Mutations in a nanobody against an anti-sigma factor antagonist from Planctomycetaceae

The surface covered by this nanobody is mostly helical. It is a largely greasy patch of leucine, valine, isoleucine and alanine side chains, broken up by a tyrosine, a glutamine, a threonine and arginines whose positive charge sits close to the grease. A binder here has to cover the hydrophobic ground without mishandling the charge. The target is an anti-sigma factor antagonist from a Planctomycetaceae bacterium, possibly one domain of a longer protein. Every structure and every outcome below was computed by a structure prediction model; nothing was measured in an assay.

Target sequence: MSNESRITMQNEGDVLILEIQEPRISEGLVIEALSSELEIILQDSKYKKVLLDLHQVELMSSGMLSVLVRLYRELAERNGRFALCGVRPSVQKVFQITRLDQLFRIEPDVIYGISRLNK

Starting nanobody sequence: QVQLVESGGGLVQAGGSLRLSCAASGYTSSIYFMGWFRQAPGKEREGVAAMDLFGGKALYADSVKGRFTISRDKGKNTVYLQMDSLKPEDTATYYCAAGPLPGLAASYSQWGQGTQVTVSS

Co-folded model of the target and the binder:
């Protein structure tokens, strides 16, 4: 029952790293579960630098992009920073089609993502 | 519901400029972006520019970067598209749109009726 978590949390300094464990984010139930888990994690307003690691994600539908825009806005409202990393080529197209690659901080991996959030 | 009214279209020579306006009335909680699409005869409607209504970030299609500028009056529900260095290829009907995501026509829930822009060579 309690092993339904789809997100692994780690802290590196003041950066919260959230690794998405779902390889395929295309179904409404998966998107809703991820959205709910992210909302619970970010209830704590102390998290102001958040890196979302997508390296395990192989497929992502446009439905998940609305969740990401909400995260972006929530971090901006608390004067924080939000970045993504590990976006596979198969997923990159959905960001390009929506032009969200021009909105989000997207870095190759966790190391670059942490560096981007600390600048 | 949000209603969108475009203005500012017209005929202009290549190299010229036009400024489009889109006035929005009403509001819904699902509207995070406003932007512009265009459609030339025989072509699919394509995204041109969009603006994140919260953070003010502007997003552009590659074909218009450096030539078009989207802006808004934060105190008013109006977005603008300044179109400079116009080319005959920019000839199209330009539509204002609003919705939860930029870029894809399907992600926009509200549309204006369009304004014609014609660029002569």

Residues are numbered sequentially along each chain, not by an antibody scheme. In the starting model, the binder's CDR1 placed Tyr32 against the target's Val69 and Arg73, and Phe33 against Val69. In CDR2, Asp52 hydrogen-bonded to the target's Tyr72 and Phe54 lay over Arg73, Ala76 and Glu77, while Lys57 and Leu59 covered Leu103. In CDR3, Leu101 met the target's Leu65, Pro102 met Leu100, and Leu104 met Ile97 and Thr98. Each variant below was built on the best design so far, called the parent.

The first variant carried P100T and G103F, both in CDR3. For this variant, the interface with the target was predicted to bind far better, and it became the new parent. Pro100 had made no steady contact, and Thr100 only grazed the target's Ser66 and Val69. Gly103 had skimmed Ile97 and Thr98, whereas Phe103 lay firmly against Thr98 and Arg99. Binder Leu101 also reached Ser62 and Ser66. The added aromatic surface probably helped, though the two mutations were not separated.

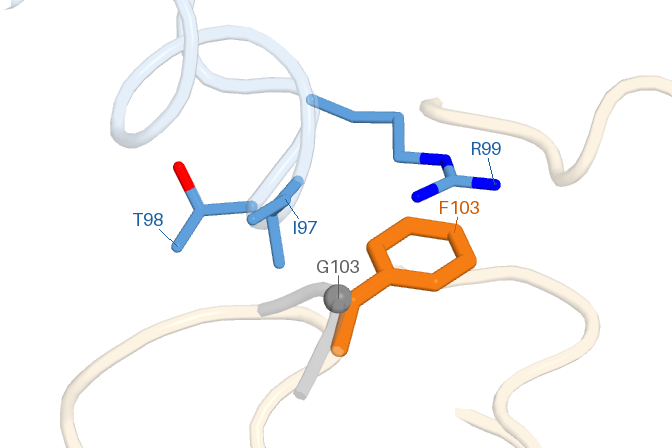
G103F beside the target's Ile97, Thr98 and Arg99, with the old side chain in gray, the new one in orange and the target's residues in blue. Only one of the repeated predictions is pictured each time, with dashes for its possible hydrogen bonds; the description keeps to bonds found in a majority of the models.

The next variant combined Y32W in CDR1 with F103Y in CDR3. As for Y32W and F103Y, the binder ended up binding far worse by prediction, and the parent stayed. In the parent, Tyr32 covered the target's Val69 and Arg73, and Phe103 covered Thr98 and Arg99. The model settled on no reliable placement for the variant, so no new contacts can be read. Both mutations kept an aromatic ring, and the parent's contacts do not explain so large a fall.

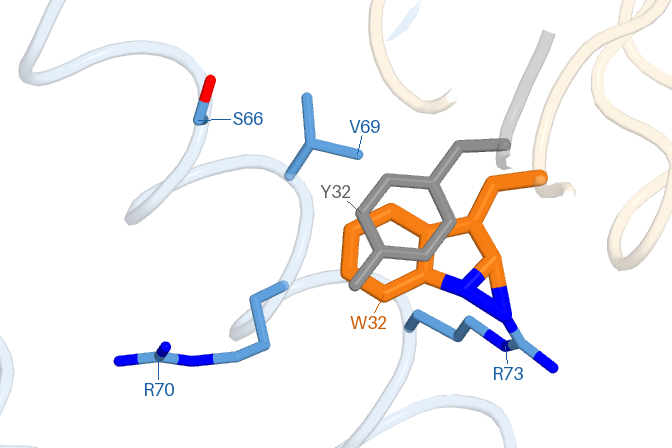
Y32W beside the target's Ser66, Val69, Arg70 and Arg73.

Four mutations came next: F33I, K57L, F103D and L104T. Should they be adopted, the target would be held far more weakly, the model predicted, so the parent was kept. Phe33 had rested on the target's Val69 and Leu103, Lys57 on Leu103, Phe103 on Thr98 and Arg99, and Leu104 on Thr98. The variant's own interface could not be placed with confidence. Lost hydrophobic bulk at 33 and 104 is a likely contributor, but four changes at once leave the blame shared.

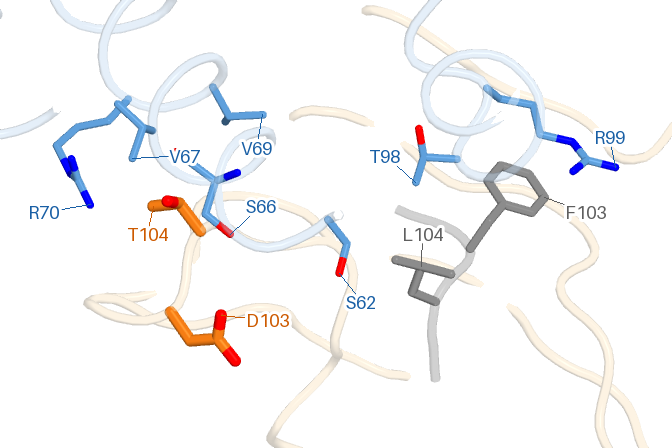
L104T and F103D, laid onto the parent's pose, near the target's Ser62, Ser66, Val67, Val69, Arg70, Thr98 and Arg99.

Another variant joined Y32Q, L59Q and L101S, one mutation in each CDR. For this trio, predicted binding to the target was far lower, and the parent was unchanged. Tyr32 had covered Val69 and Arg73 of the target, Leu59 had sat against Gln102, and Leu101 had filled the space by Ser62, Leu65 and Ser66. The model gave no dependable replacement contacts. Polar side chains probably made poor substitutes for greasy ones here, above all small Ser101 facing the target's Leu65.

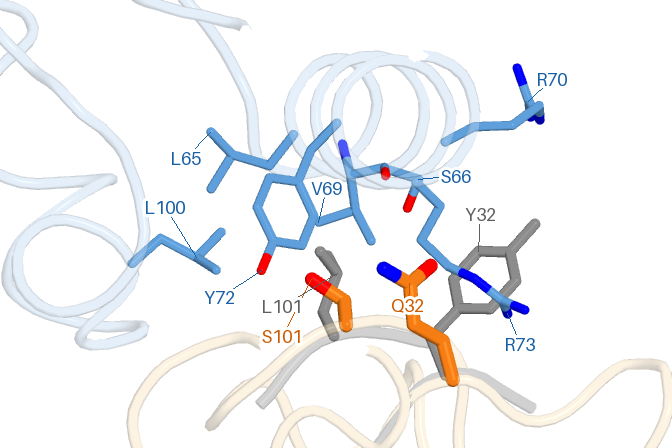
L101S and Y32Q, laid onto the parent's pose, near the target's Leu65, Ser66, Val69, Arg70, Tyr72, Arg73 and Leu100.

Two CDR3 mutations followed, L101E and F103W. For the L101E and F103W variant, the interface with the target was predicted to bind far worse, so neither was carried forward. The parent's Leu101 touched the target's Ser62, Leu65 and Ser66, and its Phe103 lay on Thr98 and Arg99. No trustworthy arrangement emerged for the new side chains. A plausible reason is that Glu101 brought a negative charge to a spot where Leu101 had met greasy Leu65.

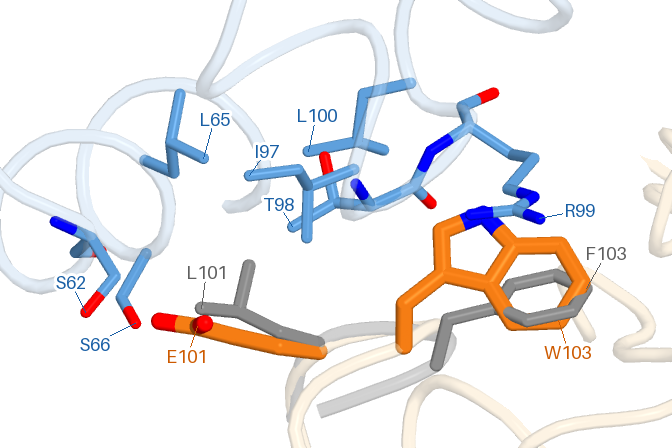
L101E and F103W, laid onto the parent's pose, near the target's Ser62, Leu65, Ser66, Ile97, Thr98, Arg99 and Leu100.

The following variant held I31T, Y32F and F103G. As for these three, the binder ended up binding far worse by prediction, and the parent stood. This time the contacts could be read. Thr31 lost the slight touch Ile31 had made on the target's Arg73. Phe32 kept Val69 and Arg73 and added Arg70. Gly103 gave up the packing on Thr98 and Arg99 but formed a backbone-to-backbone hydrogen bond with Thr98. Nearby, Leu101 let go of Ser62 and Ser66, and Pro102 let go of Thr98. These shifts do not settle why the drop was so large.

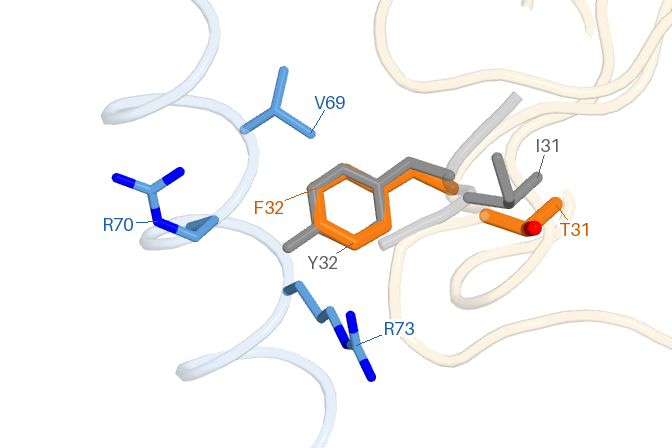
Y32F and I31T beside the target's Val69, Arg70 and Arg73.

Next came Y32D, L59Q and P102S. Should they be adopted, the target would be held far more weakly, according to the prediction, and the parent remained. Tyr32 had covered the target's Val69 and Arg73, Leu59 had met Gln102, and Pro102 had met Thr98 and Leu100. The variant's interface was left unresolved. Asp32 might have suited the positive charge of Arg73, but it probably could not replace an aromatic ring over Val69.

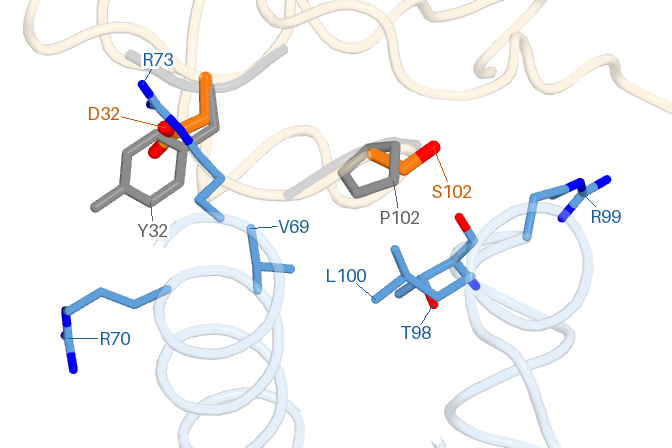
Y32D and P102S, laid onto the parent's pose, near the target's Val69, Arg70, Arg73, Thr98, Arg99 and Leu100.

F54W, L101S and L104Q were then tried together. For this set, predicted binding to the target was far lower, and none was kept. Phe54 had lain over Arg73, Ala76 and Glu77 of the target, Leu101 by Ser62, Leu65 and Ser66, and Leu104 on Thr98. No pose was firm enough to show what replaced these contacts. Swapping two CDR3 leucines for polar residues likely cost hydrophobic contact; the effect of Trp54 cannot be told apart.

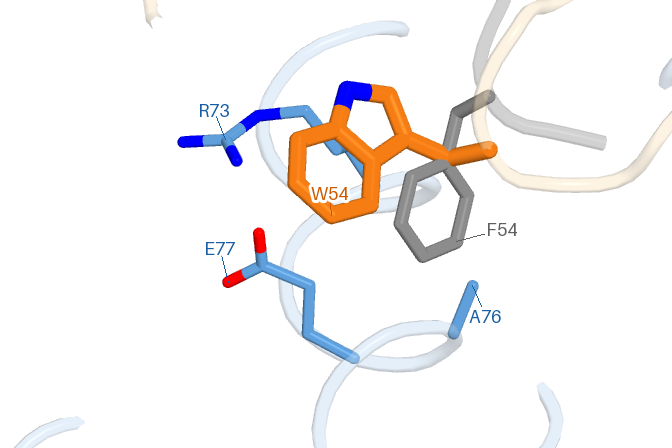
F54W beside the target's Arg73, Ala76 and Glu77.

A four-mutation variant brought I31L, Y32R, P102E and F103S. For this variant, the interface with the target was predicted to bind far worse, leaving the parent in place. Ile31 had only brushed the target's Arg73, while Tyr32 covered it along with Val69. Pro102 had met Thr98 and Leu100, and Phe103 had met Thr98 and Arg99. The new contacts were not reliably modelled. Arg32 would have put one positive charge near another, at the target's Arg73, which may be part of the trouble.

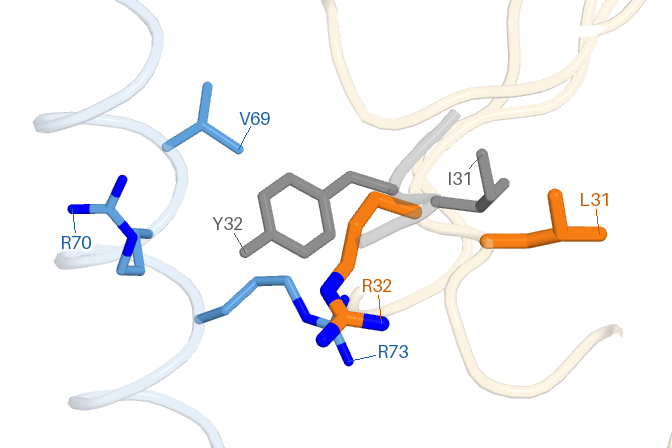
Y32R and I31L, laid onto the parent's pose, near the target's Val69, Arg70 and Arg73.

Then came I31E, D52I, L101G and F103W. As for these four, the binder ended up binding far worse by prediction, and the parent was retained. Asp52 had hydrogen-bonded to the target's Tyr72 and rested on Leu103. Leu101 had filled the area around Ser62, Leu65 and Ser66, and Phe103 had covered Thr98 and Arg99. The model could not place the variant securely. Gly101, lacking a side chain, probably left the target's Leu65 uncovered, though three other mutations may also have contributed.

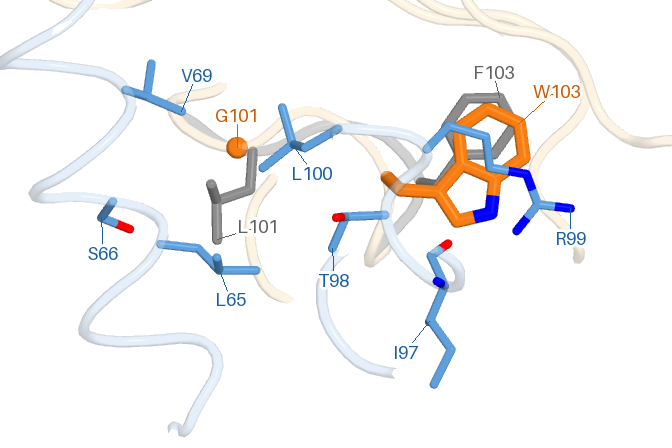
F103W and L101G, laid onto the parent's pose, near the target's Leu65, Ser66, Val69, Ile97, Thr98, Arg99 and Leu100.

Two CDR2 mutations were paired next, D52Y and F54D. Should they be adopted, the target would be held about equally tightly, the model predicted; they were not carried forward. Tyr52 gave up the hydrogen bond to the target's Tyr72 but lay against Tyr72, Arg73 and Leu103. Asp54 left Ala76 and Glu77 yet formed a salt bridge with Arg73. Phe33 gained Leu100, and Leu101 lost Ser66. The new charge pairing and ring contacts may roughly have paid for what was lost.

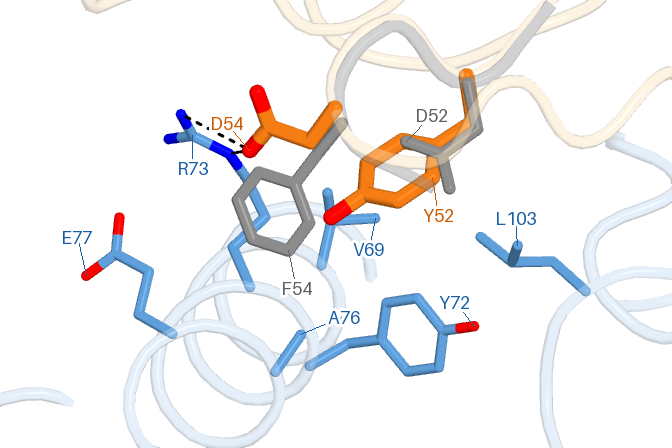
D52Y and F54D beside the target's Val69, Tyr72, Arg73, Ala76, Glu77 and Leu103.

The variant after that combined L59Y, T100N and F103Q. For these mutations, predicted binding to the target was far lower, and the parent did not change. Leu59 had sat against the target's Gln102, Thr100 had lightly touched Ser66 and Val69, and Phe103 had covered Thr98 and Arg99. The replacements had no dependable position. Tyr59 is much bulkier than leucine and may have fitted poorly, but the three effects cannot be separated.

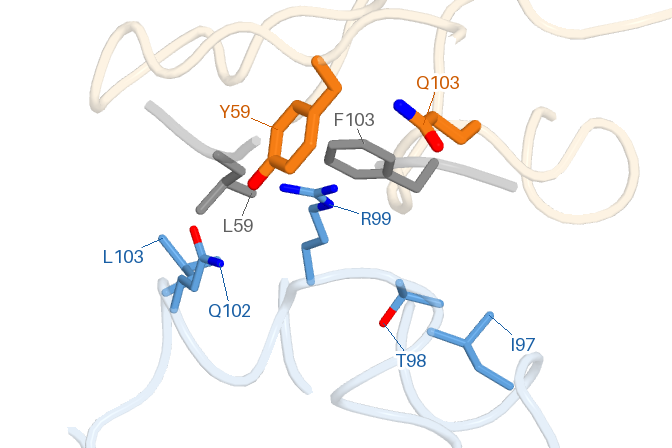
F103Q and L59Y beside the target's Ile97, Thr98, Arg99, Gln102 and Leu103.

Y32W returned, now with F54S and G55R. For this variant, the interface with the target was predicted to bind better, and all three mutations passed into a new parent. Trp32 spread over the target's Ser66, Val69, Arg70 and Arg73. Ser54 kept only Arg73. Arg55 lay along Tyr72 and Ala76, and its side chain hydrogen-bonded to the backbone of Gly80, despite the like charge of the target's Arg105 nearby. Leu101 lost Ser62 and Ser66. The larger side chains at 32 and 55 plausibly outweighed the smaller one at 54, but the credit belongs to the set.

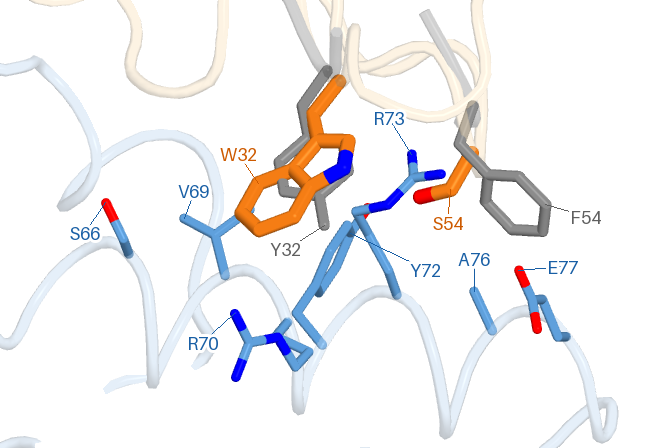
Y32W and F54S beside the target's Ser66, Val69, Arg70, Tyr72, Arg73, Ala76 and Glu77.

On this parent, F33I, D52Y and L101I were tried. As for these three, the binder ended up binding far worse by prediction, and the parent was kept. Phe33 had covered the target's Val69 and Leu103. Asp52 had hydrogen-bonded to Tyr72 while touching it and Leu103, and Leu101 had met Leu65. No replacement contacts could be trusted. Ile33 lacks the broad ring of phenylalanine, which may have exposed some of the greasy surface.

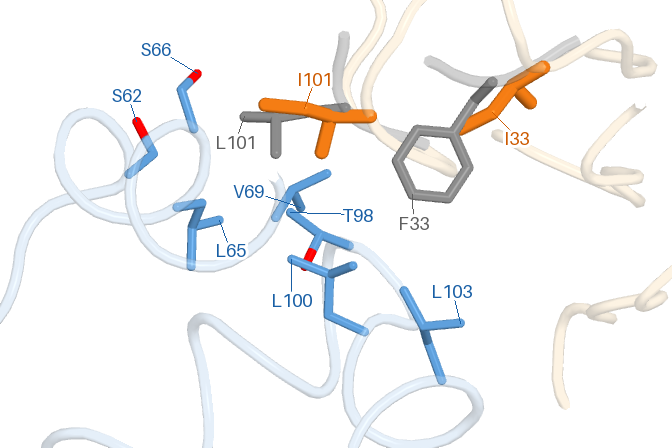
L101I and F33I beside the target's Ser62, Leu65, Ser66, Val69, Thr98, Leu100 and Leu103.

A quieter pair followed, M34I and L59I. Should they be adopted, the target would be held more weakly, the model predicted, so the parent stayed. Residue 34 made no steady contact before or after. Ile59 kept all three of leucine's partners on the target, Arg99, Gln102 and Leu103. Elsewhere, Phe103 gained a backbone-to-backbone hydrogen bond with Thr98, while Pro102 and Leu104 moved off Thr98. The contacts alone do not account for the loss.

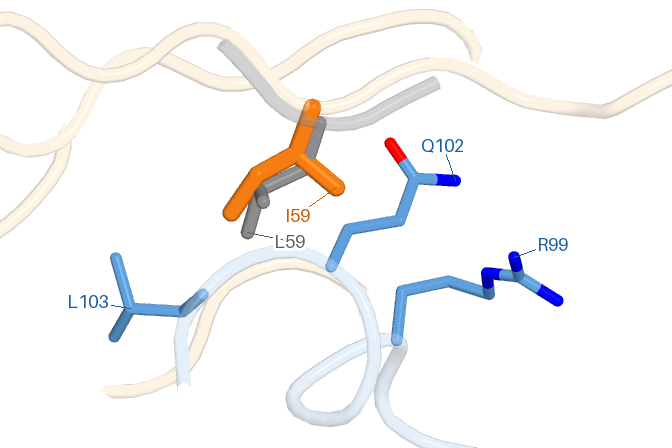
L59I beside the target's Arg99, Gln102 and Leu103.

L59I was then combined with A58S and L104E. For this trio, predicted binding to the target was far lower, and nothing was carried forward. Ser58 kept alanine's faint touch on the target's Gln102, and Ile59 again held Arg99, Gln102 and Leu103. Glu104 made only marginal contact with Thr98, and Pro102 and Phe103 lost that residue too. Asp62 gained a salt bridge with Arg99. Charged Glu104 was probably a poor stand-in for the greasy leucine.

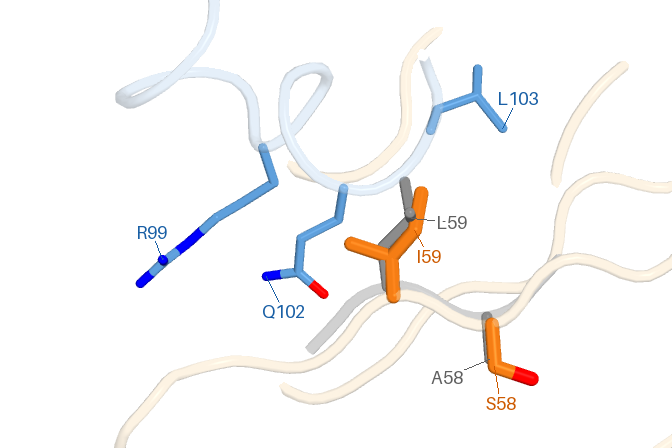
L59I and A58S beside the target's Arg99, Gln102 and Leu103.

L59D and P102M made up the following variant. For the L59D and P102M variant, the interface with the target was predicted to bind far worse, and the parent held. Leu59 had covered Arg99, Gln102 and Leu103 of the target, and Pro102 had met Thr98 and Leu100. The modelled complex was too uncertain to show new contacts. Asp59 is short and charged, so it likely could not cover Leu103 as leucine did.

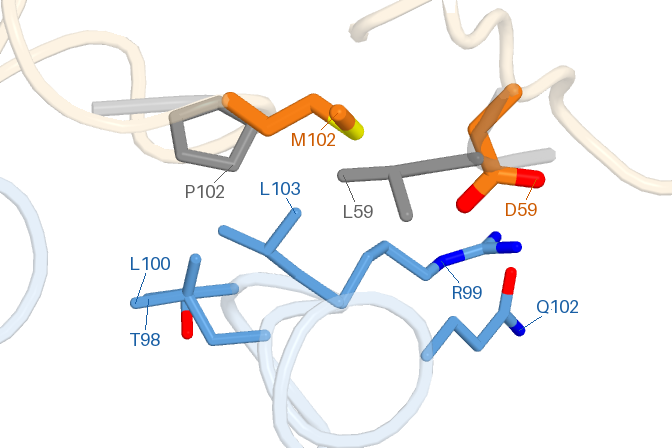
L59D and P102M beside the target's Thr98, Arg99, Leu100, Gln102 and Leu103.

The last variant repeated M34I and L59I and added I31T and F103G. As for these four, the binder ended up binding better by prediction, and all were adopted. Thr31 grazed the target's Arg73, and Ile59 kept its three partners. Gly103 lost the packing on Thr98 and Arg99 but formed a backbone-to-backbone hydrogen bond with Thr98, and the backbone of Gly47 gained one to Arg99. Pro102 and Leu104 moved off Thr98. These backbone bonds may have offset the lost packing. M34I and L59I without the other two had been predicted worse, so the benefit depended on I31T, F103G or both.

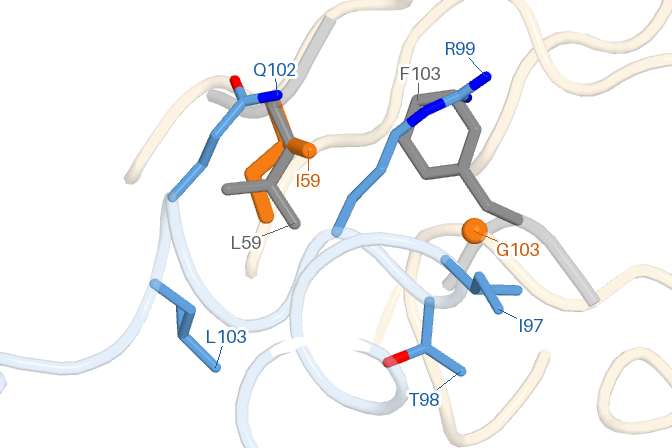
L59I and F103G beside the target's Ile97, Thr98, Arg99, Gln102 and Leu103.

This last variant was the best overall, predicted to bind far better than the starting nanobody. It differs from the start by I31T, Y32W, M34I, F54S, G55R, L59I and P100T; position 103 went to phenylalanine and came back to glycine.

Final nanobody sequence: QVQLVESGGGLVQAGGSLRLSCAASGYTSSTWFIGWFRQAPGKEREGVAAMDLSRGKAIYADSVKGRFTISRDKGKNTVYLQMDSLKPEDTATYYCAAGTLPGLAASYSQWGQGTQVTVSS

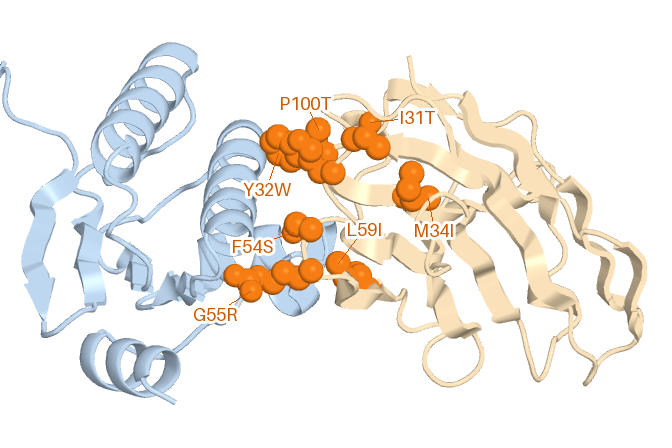
The whole final complex, with the target in pale blue, the binder in pale orange and the side chains that differ from the start as orange spheres.

What does this target want from a binder? The predictions favor a broad aromatic side chain at binder position 32, over the target's Val69 and Arg73. Trp32 serves in the final design, although it also appeared in a variant predicted far worse. Gln, Asp and Arg fared badly there, always in company. Phe33 is worth keeping over Val69 and Leu103, since both variants with isoleucine fell far.

In CDR2, Asp52 suits the target's Tyr72, while tyrosine was tolerated once and failed once among other changes. Arg55 appears useful for reaching Tyr72, Ala76 and the backbone of Gly80, and position 54 can then be small. Position 59 favors a compact greasy residue, Leu or Ile, against Arg99, Gln102 and Leu103; Gln, Tyr and Asp all sat in variants predicted far worse.

In CDR3, Leu101 against Leu65 and Pro102 against Leu100 are best left alone, as every variant that changed either fell sharply. The same held for Leu104, though its contact with Thr98 is gone from the final model. Position 103 depends on its surroundings: phenylalanine arrived with one gain and glycine with another. The backbones of Gly47, Tyr60 and Gly103 add hydrogen bonds to Arg99, Gln102 and Thr98.

Above all, the predictions favor avoiding charged or small polar side chains where the binder covers the target's greasy residues. Because mutations nearly always came in groups, these are leanings for each position, not proofs.